Engineer: The target is general odorant-binding protein 99b-like from Photinus pyralis: MRFIIFLLYIFIVKSHSQRIPEDIQVAWKIITKPYHNACVMESHIDPYLAENWVRDFHMPDTPAFGCFIKCLYLNLNFMKPDGAFDVHEMVDVAHYMPHDLARICLKDIDVEKNHCKRSYKLGTCIVNSLVV

The starting design is an 85-residue minibinder: SEKDKLLRQAQEKIDIAQQLVDAAKANPKIGFLLQDAQNLYDAGKDTRDDFAANPTSNELIRVLVHFLAKKEARIAKKAEEALAQ

How does it sit?

Analyst: Its second and third helices face the target. On helix 2, Asn39 touches the target's Pro34, Phe51 rests against Val26, and Asp46 meets Ile30 and forms a salt bridge with Lys33. On helix 3, Leu60, Leu64 and Phe67 cover a largely nonpolar patch including the target's Ala27, Ile30, Ile31 and Val93. The binder's Glu59, His66, Lys70 and Lys71 add polar links to the target's His95, Asp92, Glu89 and Tyr35. All structures and mutation effects here come from computational prediction, with nothing measured.

Engineer: What does Phe67Trp do to the binder?

Analyst: The modelled interaction is essentially unchanged. Tryptophan touches the target's Ile31 and Val93 just as phenylalanine does, while the binder's Arg74 leaves the target's Asn77. The larger ring seems to fit without adding anything.

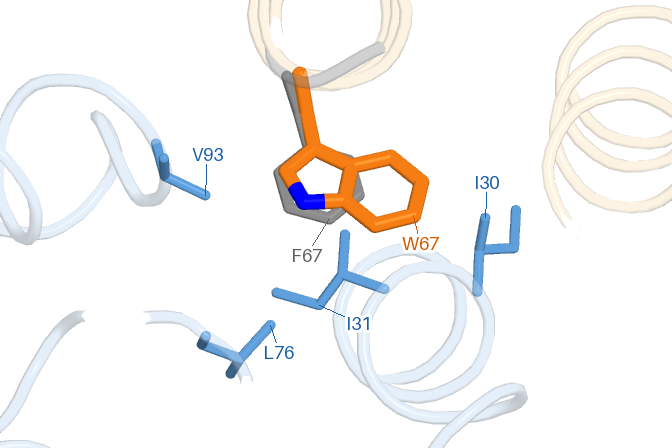
Phe67Trp beside the target's Ile30, Ile31, Leu76 and Val93, with the old side chain gray, the new one orange and target residues blue. Only one of the repeated predictions is pictured each time, with dashes for its possible hydrogen bonds; some don't hold up in repeat predictions, and the text doesn't count them.

Engineer: And Leu64Val?

Analyst: It is predicted to weaken binding. Leucine lies against the target's Ala27 and Ile30, but with valine the binder has no reliable placement. The shorter side chain may fail to reach that patch, and its branching near the backbone suits a helix less well.

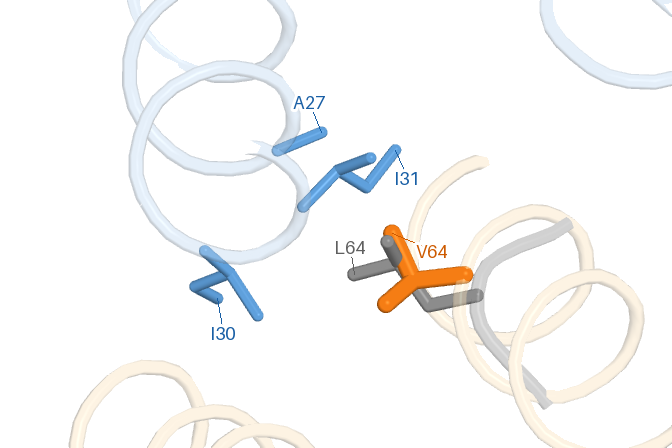
Leu64Val with the target's Ala27, Ile30 and Ile31.

Engineer: How about Lys71Val?

Analyst: The predicted effect is neutral. Valine cannot keep lysine's hydrogen bond to the target's Tyr35, and Arg74 again leaves the target's Asn77. The binder's Asn39 gains a hydrogen bond to the target backbone at Pro34, which may compensate.

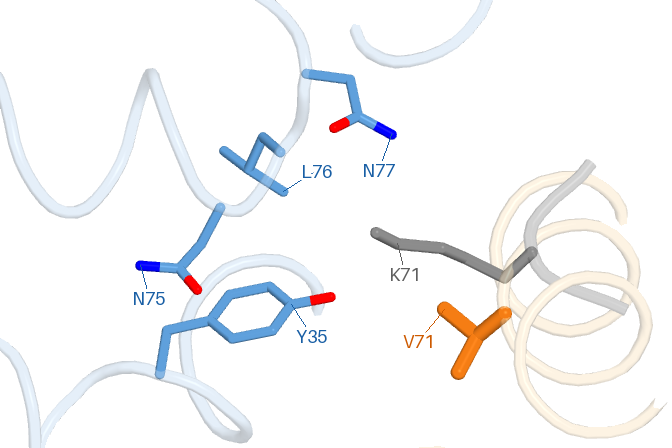
Lys71Val with the target's Tyr35, Asn75, Leu76 and Asn77.

Engineer: What happens with Leu64His?

Analyst: The modelled interaction gets weaker, and the binder's position becomes uncertain. A flat, polar ring is probably a poor substitute for leucine against the target's nonpolar Ala27 and Ile30.

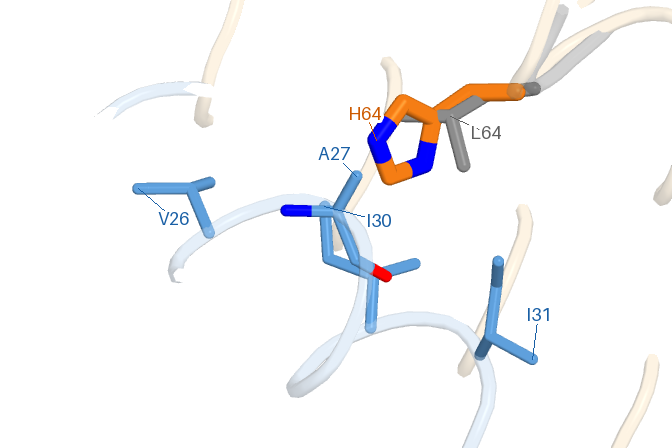
Leu64His laid onto the earlier design's pose, with the target's Val26, Ala27, Ile30 and Ile31.

Engineer: On helix 2, what about Asp46Asn?

Analyst: The predicted effect is negative. Aspartate touches the target's Ile30 and pairs with Lys33, whereas the asparagine variant finds no clear arrangement. The two side chains are almost the same shape, so the lost charge is the likely cause.

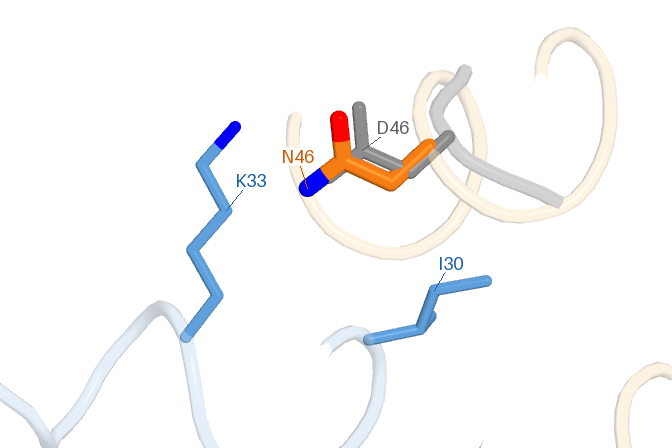
Asp46Asn laid onto the earlier design's pose, with the target's Ile30 and Lys33.

Engineer: And Asp46Tyr?

Analyst: That is predicted to weaken binding too, leaving the docking in doubt. Tyrosine cannot form the salt bridge to the target's Lys33, and its ring apparently offers nothing in exchange beside Ile30.

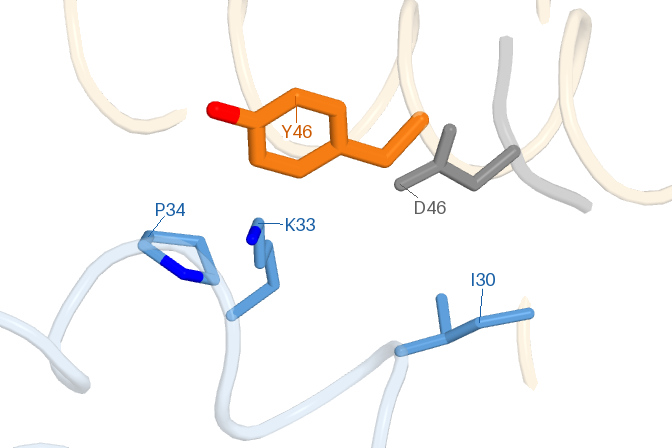
Asp46Tyr with the target's Ile30, Lys33 and Pro34.

Engineer: How does Asn39Val fare?

Analyst: The modelled interaction weakens, and no dependable complex emerges. Asparagine touches the target's Pro34, which could plausibly suit valine too, so that contact alone doesn't explain the result.

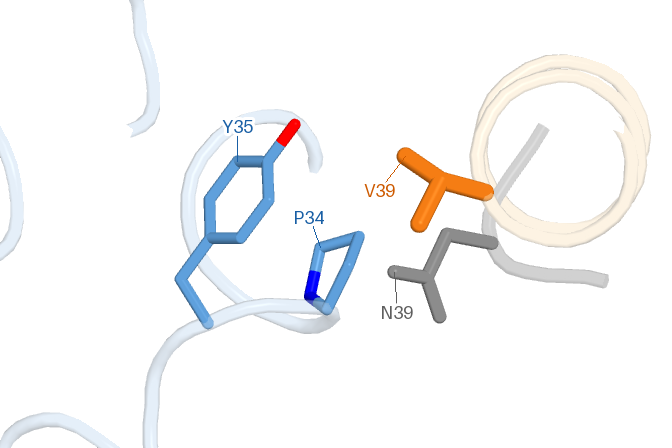
Asn39Val with the target's Pro34 and Tyr35.

Engineer: What about Asp46Gln?

Analyst: Its predicted effect is negative, again without a settled binding position. Glutamine is polar and longer than aspartate, but uncharged. Every replacement tried here removes the charge facing the target's Lys33, suggesting that the starting arrangement depends on that pairing.

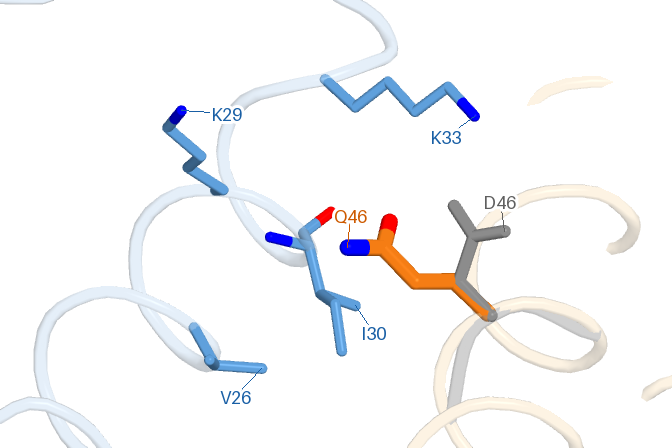
Asp46Gln laid onto the earlier design's pose, with the target's Val26, Lys29, Ile30 and Lys33.

Engineer: What does Phe51Asp do?

Analyst: The modelled interaction gets much stronger, and this variant becomes the running best. Phenylalanine touches the target's Val26, while aspartate has no consistent partner. The binder shifts, bringing its Leu40 against the target's Pro34 and its Ala43 against Lys33 and Pro34. It gives up the Asp46 salt bridge, Leu64's contact with the target's Ala27 and Lys71's bond to Tyr35. The benefit seems indirect: removing the bulky ring may let helix 2 settle more closely.

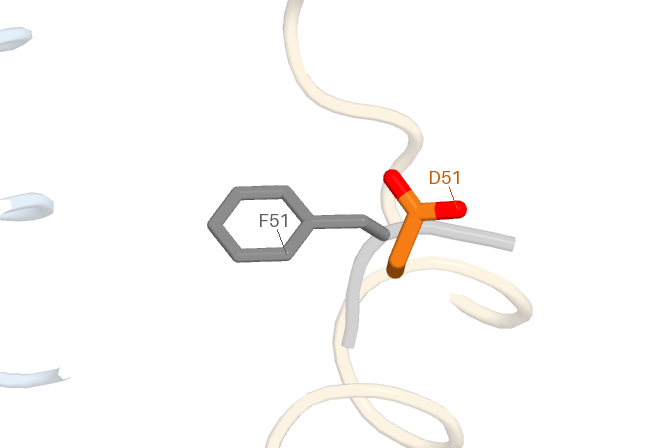
Phe51Asp, with the old binder laid onto the new pose and no target residue close enough to draw.

Engineer: With Asp51 carried forward, what about Thr56Val?

Analyst: The modelled interaction stays about the same. Neither side chain at this loop position holds a lasting contact with the target. The binder's Asp46 regains its salt bridge to the target's Lys33 without evident benefit, so that pairing may matter less after the shift. Thr56 stays.

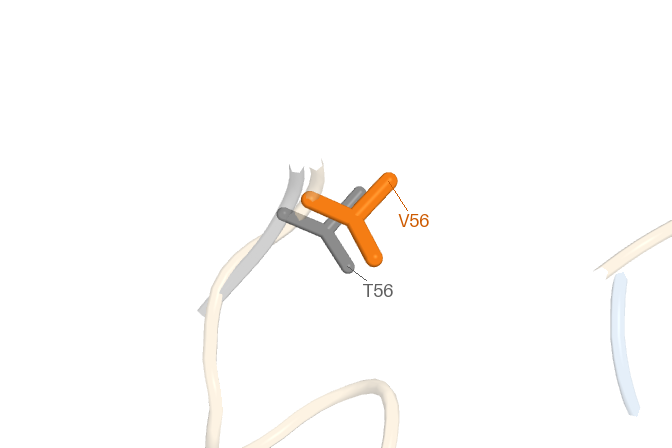
Thr56Val, with no target residue close enough to draw.

Engineer: And Thr47Val?

Analyst: It is predicted to weaken binding sharply. Threonine on helix 2 touches the target's Ile30, and valine loses that contact. The binder shifts, recovering the starting contacts of Asp46, Leu64 and Lys71 while pulling Leu40 and Ala43 off the target. Since valine is about threonine's size, the hydroxyl may help maintain the newer arrangement, though it shows no hydrogen bond to the target.

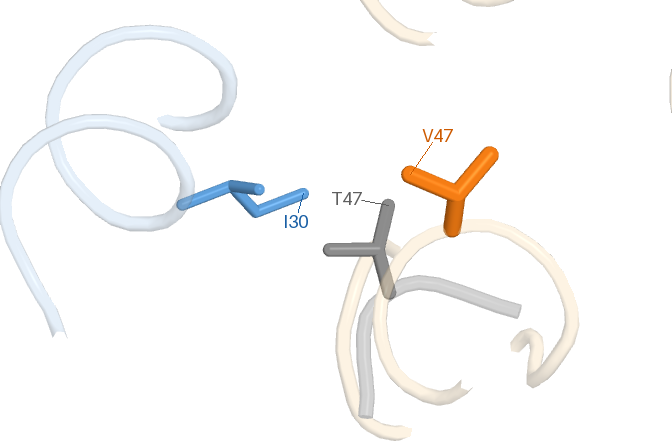
Thr47Val, with the old binder laid onto the new pose and the target's Ile30 shown.

Engineer: What comes of Leu60Asn?

Analyst: The predicted effect is positive, making this the running best. Leucine, early in helix 3, touches the target's Val26 and Ala27. Asparagine keeps both, reaches Ile30 and hydrogen-bonds to the backbone of Asp23. The binder's Ser57 also gains a hydrogen bond to that aspartate. An amide appears to suit this border between nonpolar and polar surface.

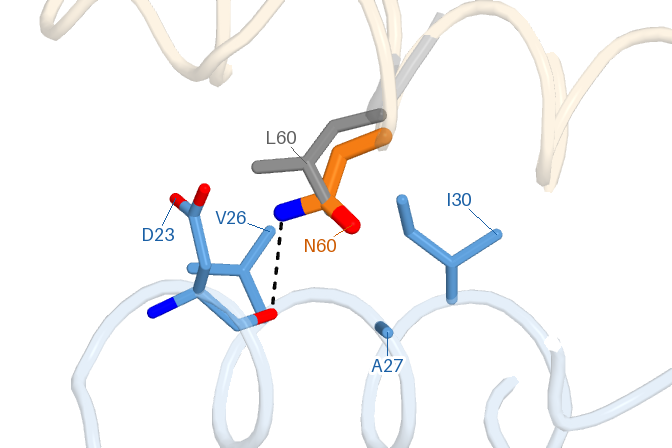
Leu60Asn with the target's Asp23, Val26, Ala27 and Ile30.

Engineer: On the Phe51Asp/Leu60Asn design, how does Ser57Leu fare?

Analyst: The modelled interaction gets weaker. Leucine cannot make this loop serine's hydrogen bond to the target's Asp23, and the binder's Asn60 also loses its hold on Asp23 and Ala27. Binder residues Val63 and His66 gain contacts, but apparently too little to compensate. Ser57 and Asn60 seem to work together.

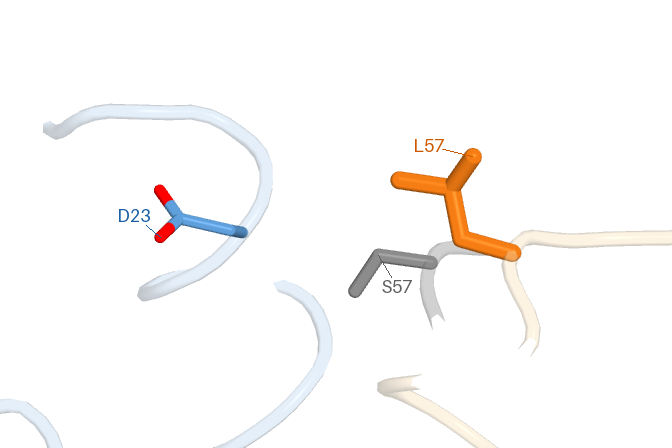
Ser57Leu with the target's Asp23.

Engineer: What about Phe67Tyr?

Analyst: The predicted effect is strongly negative. Phenylalanine now sits among the target's Ile31, Pro34 and Tyr35. Tyrosine leaves Pro34, reaches Leu76 and Val93, and hydrogen-bonds to Tyr35 and the Ile31 backbone, while the binder's His66 loses its close fit against the target's Asp92. The added bonds make this hard to explain from contacts. Burying a hydroxyl in a mostly nonpolar site may cost more than they return.

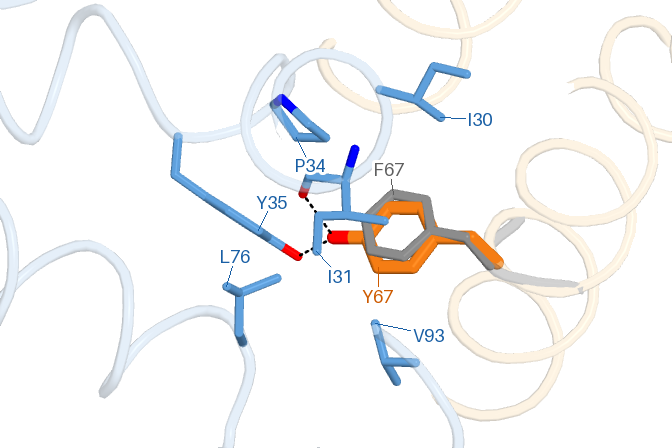
Phe67Tyr with the target's Ile30, Ile31, Pro34, Tyr35, Leu76 and Val93.

Engineer: And Asn60Asp?

Analyst: It is predicted to weaken binding. Of asparagine's partners on the target, aspartate keeps only Val26, and Ser57's bond to Asp23 goes too, although the binder's Val63 and His66 gain contacts. Aspartate lacks the amide's hydrogen-bond donor and is probably repelled by the target's Asp23.

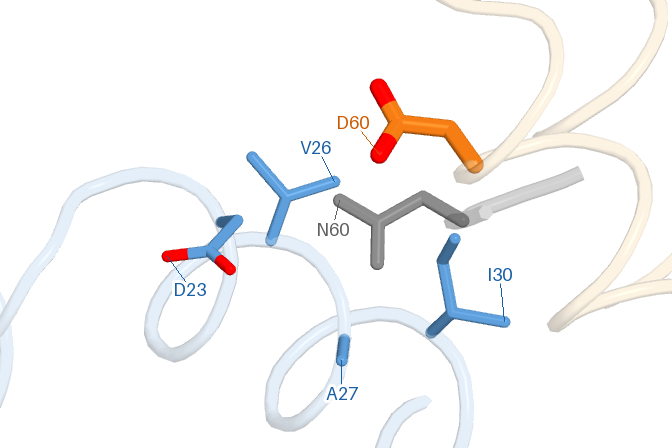
Asn60Asp with the target's Asp23, Val26, Ala27 and Ile30.

Engineer: What does Lys71Gln change?

Analyst: The modelled interaction holds roughly level. Lysine's hydrogen bond to the target backbone at Asn75 gives way to one from glutamine to Tyr35. The binder's Phe67 reaches the target's Leu76, and Arg74 touches Asn77 and pairs with Glu89. These look like equivalent alternatives, and the running best stands.

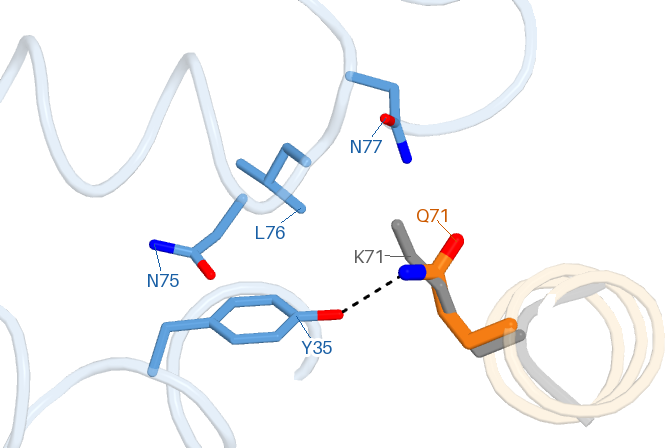
Lys71Gln with the target's Tyr35, Asn75, Leu76 and Asn77.

Engineer: And Lys71Thr?

Analyst: The predicted effect is again neutral. Threonine gives up the bond to the target's Asn75 and only grazes Tyr35. The binder's Arg74 pairs with the target's Glu89, while Asn39's hydrogen bond and Leu40's contact at Pro34 disappear. With valine and glutamine also tolerated, position 71 seems undemanding.

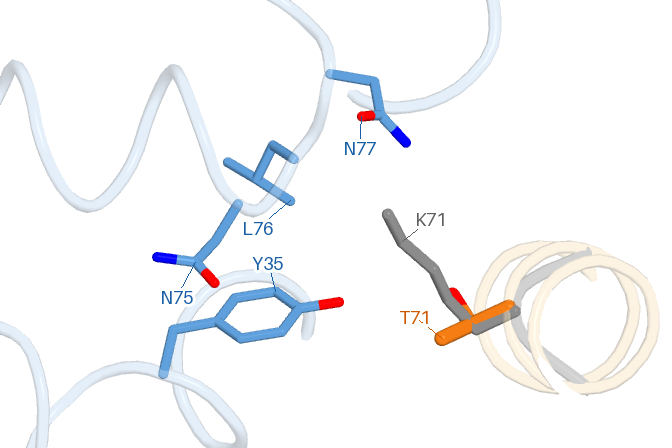
Lys71Thr with the target's Tyr35, Asn75, Leu76 and Asn77.

Engineer: What happens with Glu59Arg?

Analyst: Predicted binding hardly moves. Glutamate lies against the target's His95 and hydrogen-bonds to it. Arginine lies there too, bonding to its backbone, and the binder's Asn60, Phe67 and Lys70 pick up contacts. A long polar side chain of either charge appears to serve, and Glu59 remains.

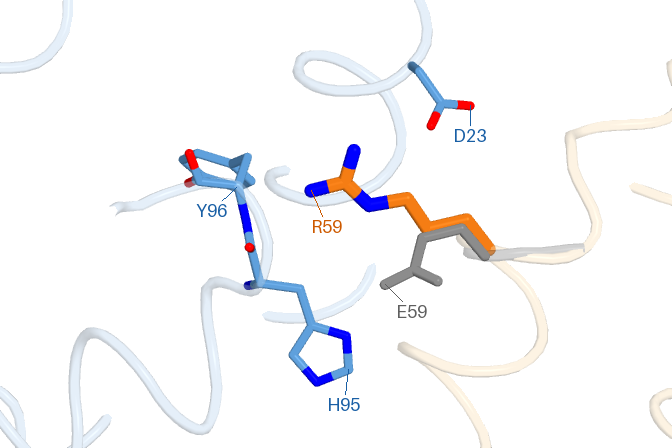
Glu59Arg with the target's Asp23, His95 and Tyr96.

Engineer: How about Leu64Ile?

Analyst: The modelled interaction gets far weaker. Leucine touches the target's Ile30, but with isoleucine the binder cannot be placed with any certainty. Size and nonpolar character are preserved, so together with the valine and histidine results this points to a need for leucine's particular shape.

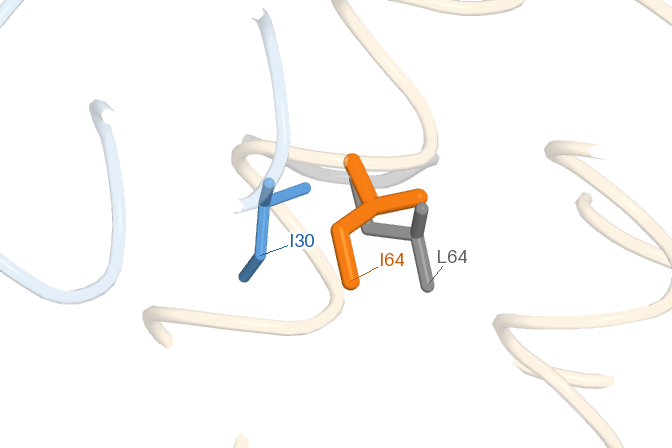
Leu64Ile with the target's Ile30.

Engineer: Which design is best overall?

Analyst: Phe51Asp/Leu60Asn, whose interface is modelled with confidence and whose predicted binding is much stronger than the starting design's: SEKDKLLRQAQEKIDIAQQLVDAAKANPKIGFLLQDAQNLYDAGKDTRDDDAANPTSNENIRVLVHFLAKKEARIAKKAEEALAQ

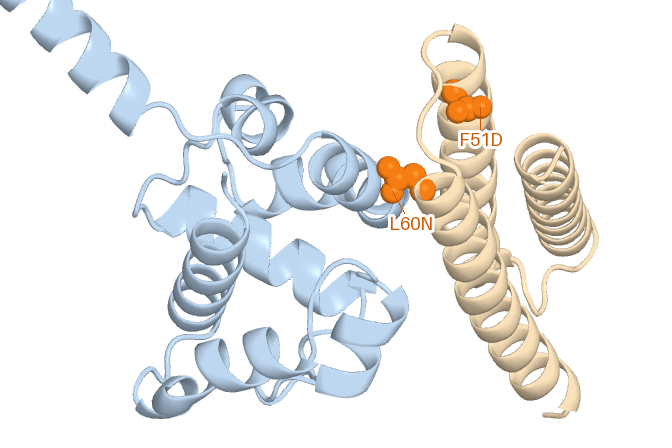
The final complex, with the target pale blue, the binder pale orange and the side chains that differ from the start as orange spheres.

Engineer: So what does this target want from a binder?

Analyst: The predictions favor close coverage of the target helix from Asp23 to Tyr35. At the center, that means binder Leu64 and Thr47 against the target's Ile30, and Phe67 among Ile31, Pro34 and Tyr35. Binder Asn39, Leu40 and Ala43 gather around the target's Pro34, in an arrangement that appears when aspartate replaces the bulky Phe51.

Around that center, they favor neutral hydrogen-bond donors, Ser57 and Asn60, facing the target's Asp23. An acidic residue pairs with the target's Lys33: Asp46 at the start, Asp50 in the final design. Binder His66 and Lys70 engage the target's Asp92, with Lys70 also reaching Glu89, though neither is tested by mutation. Binder positions 56, 59 and 71 tolerate the changes tried.

In the binder, the predictions argue against valine at 39 or 47, leucine at 57, negative charge at 60, tyrosine at 67, losing the charge at 46 in the starting arrangement, and replacing Leu64, even with isoleucine.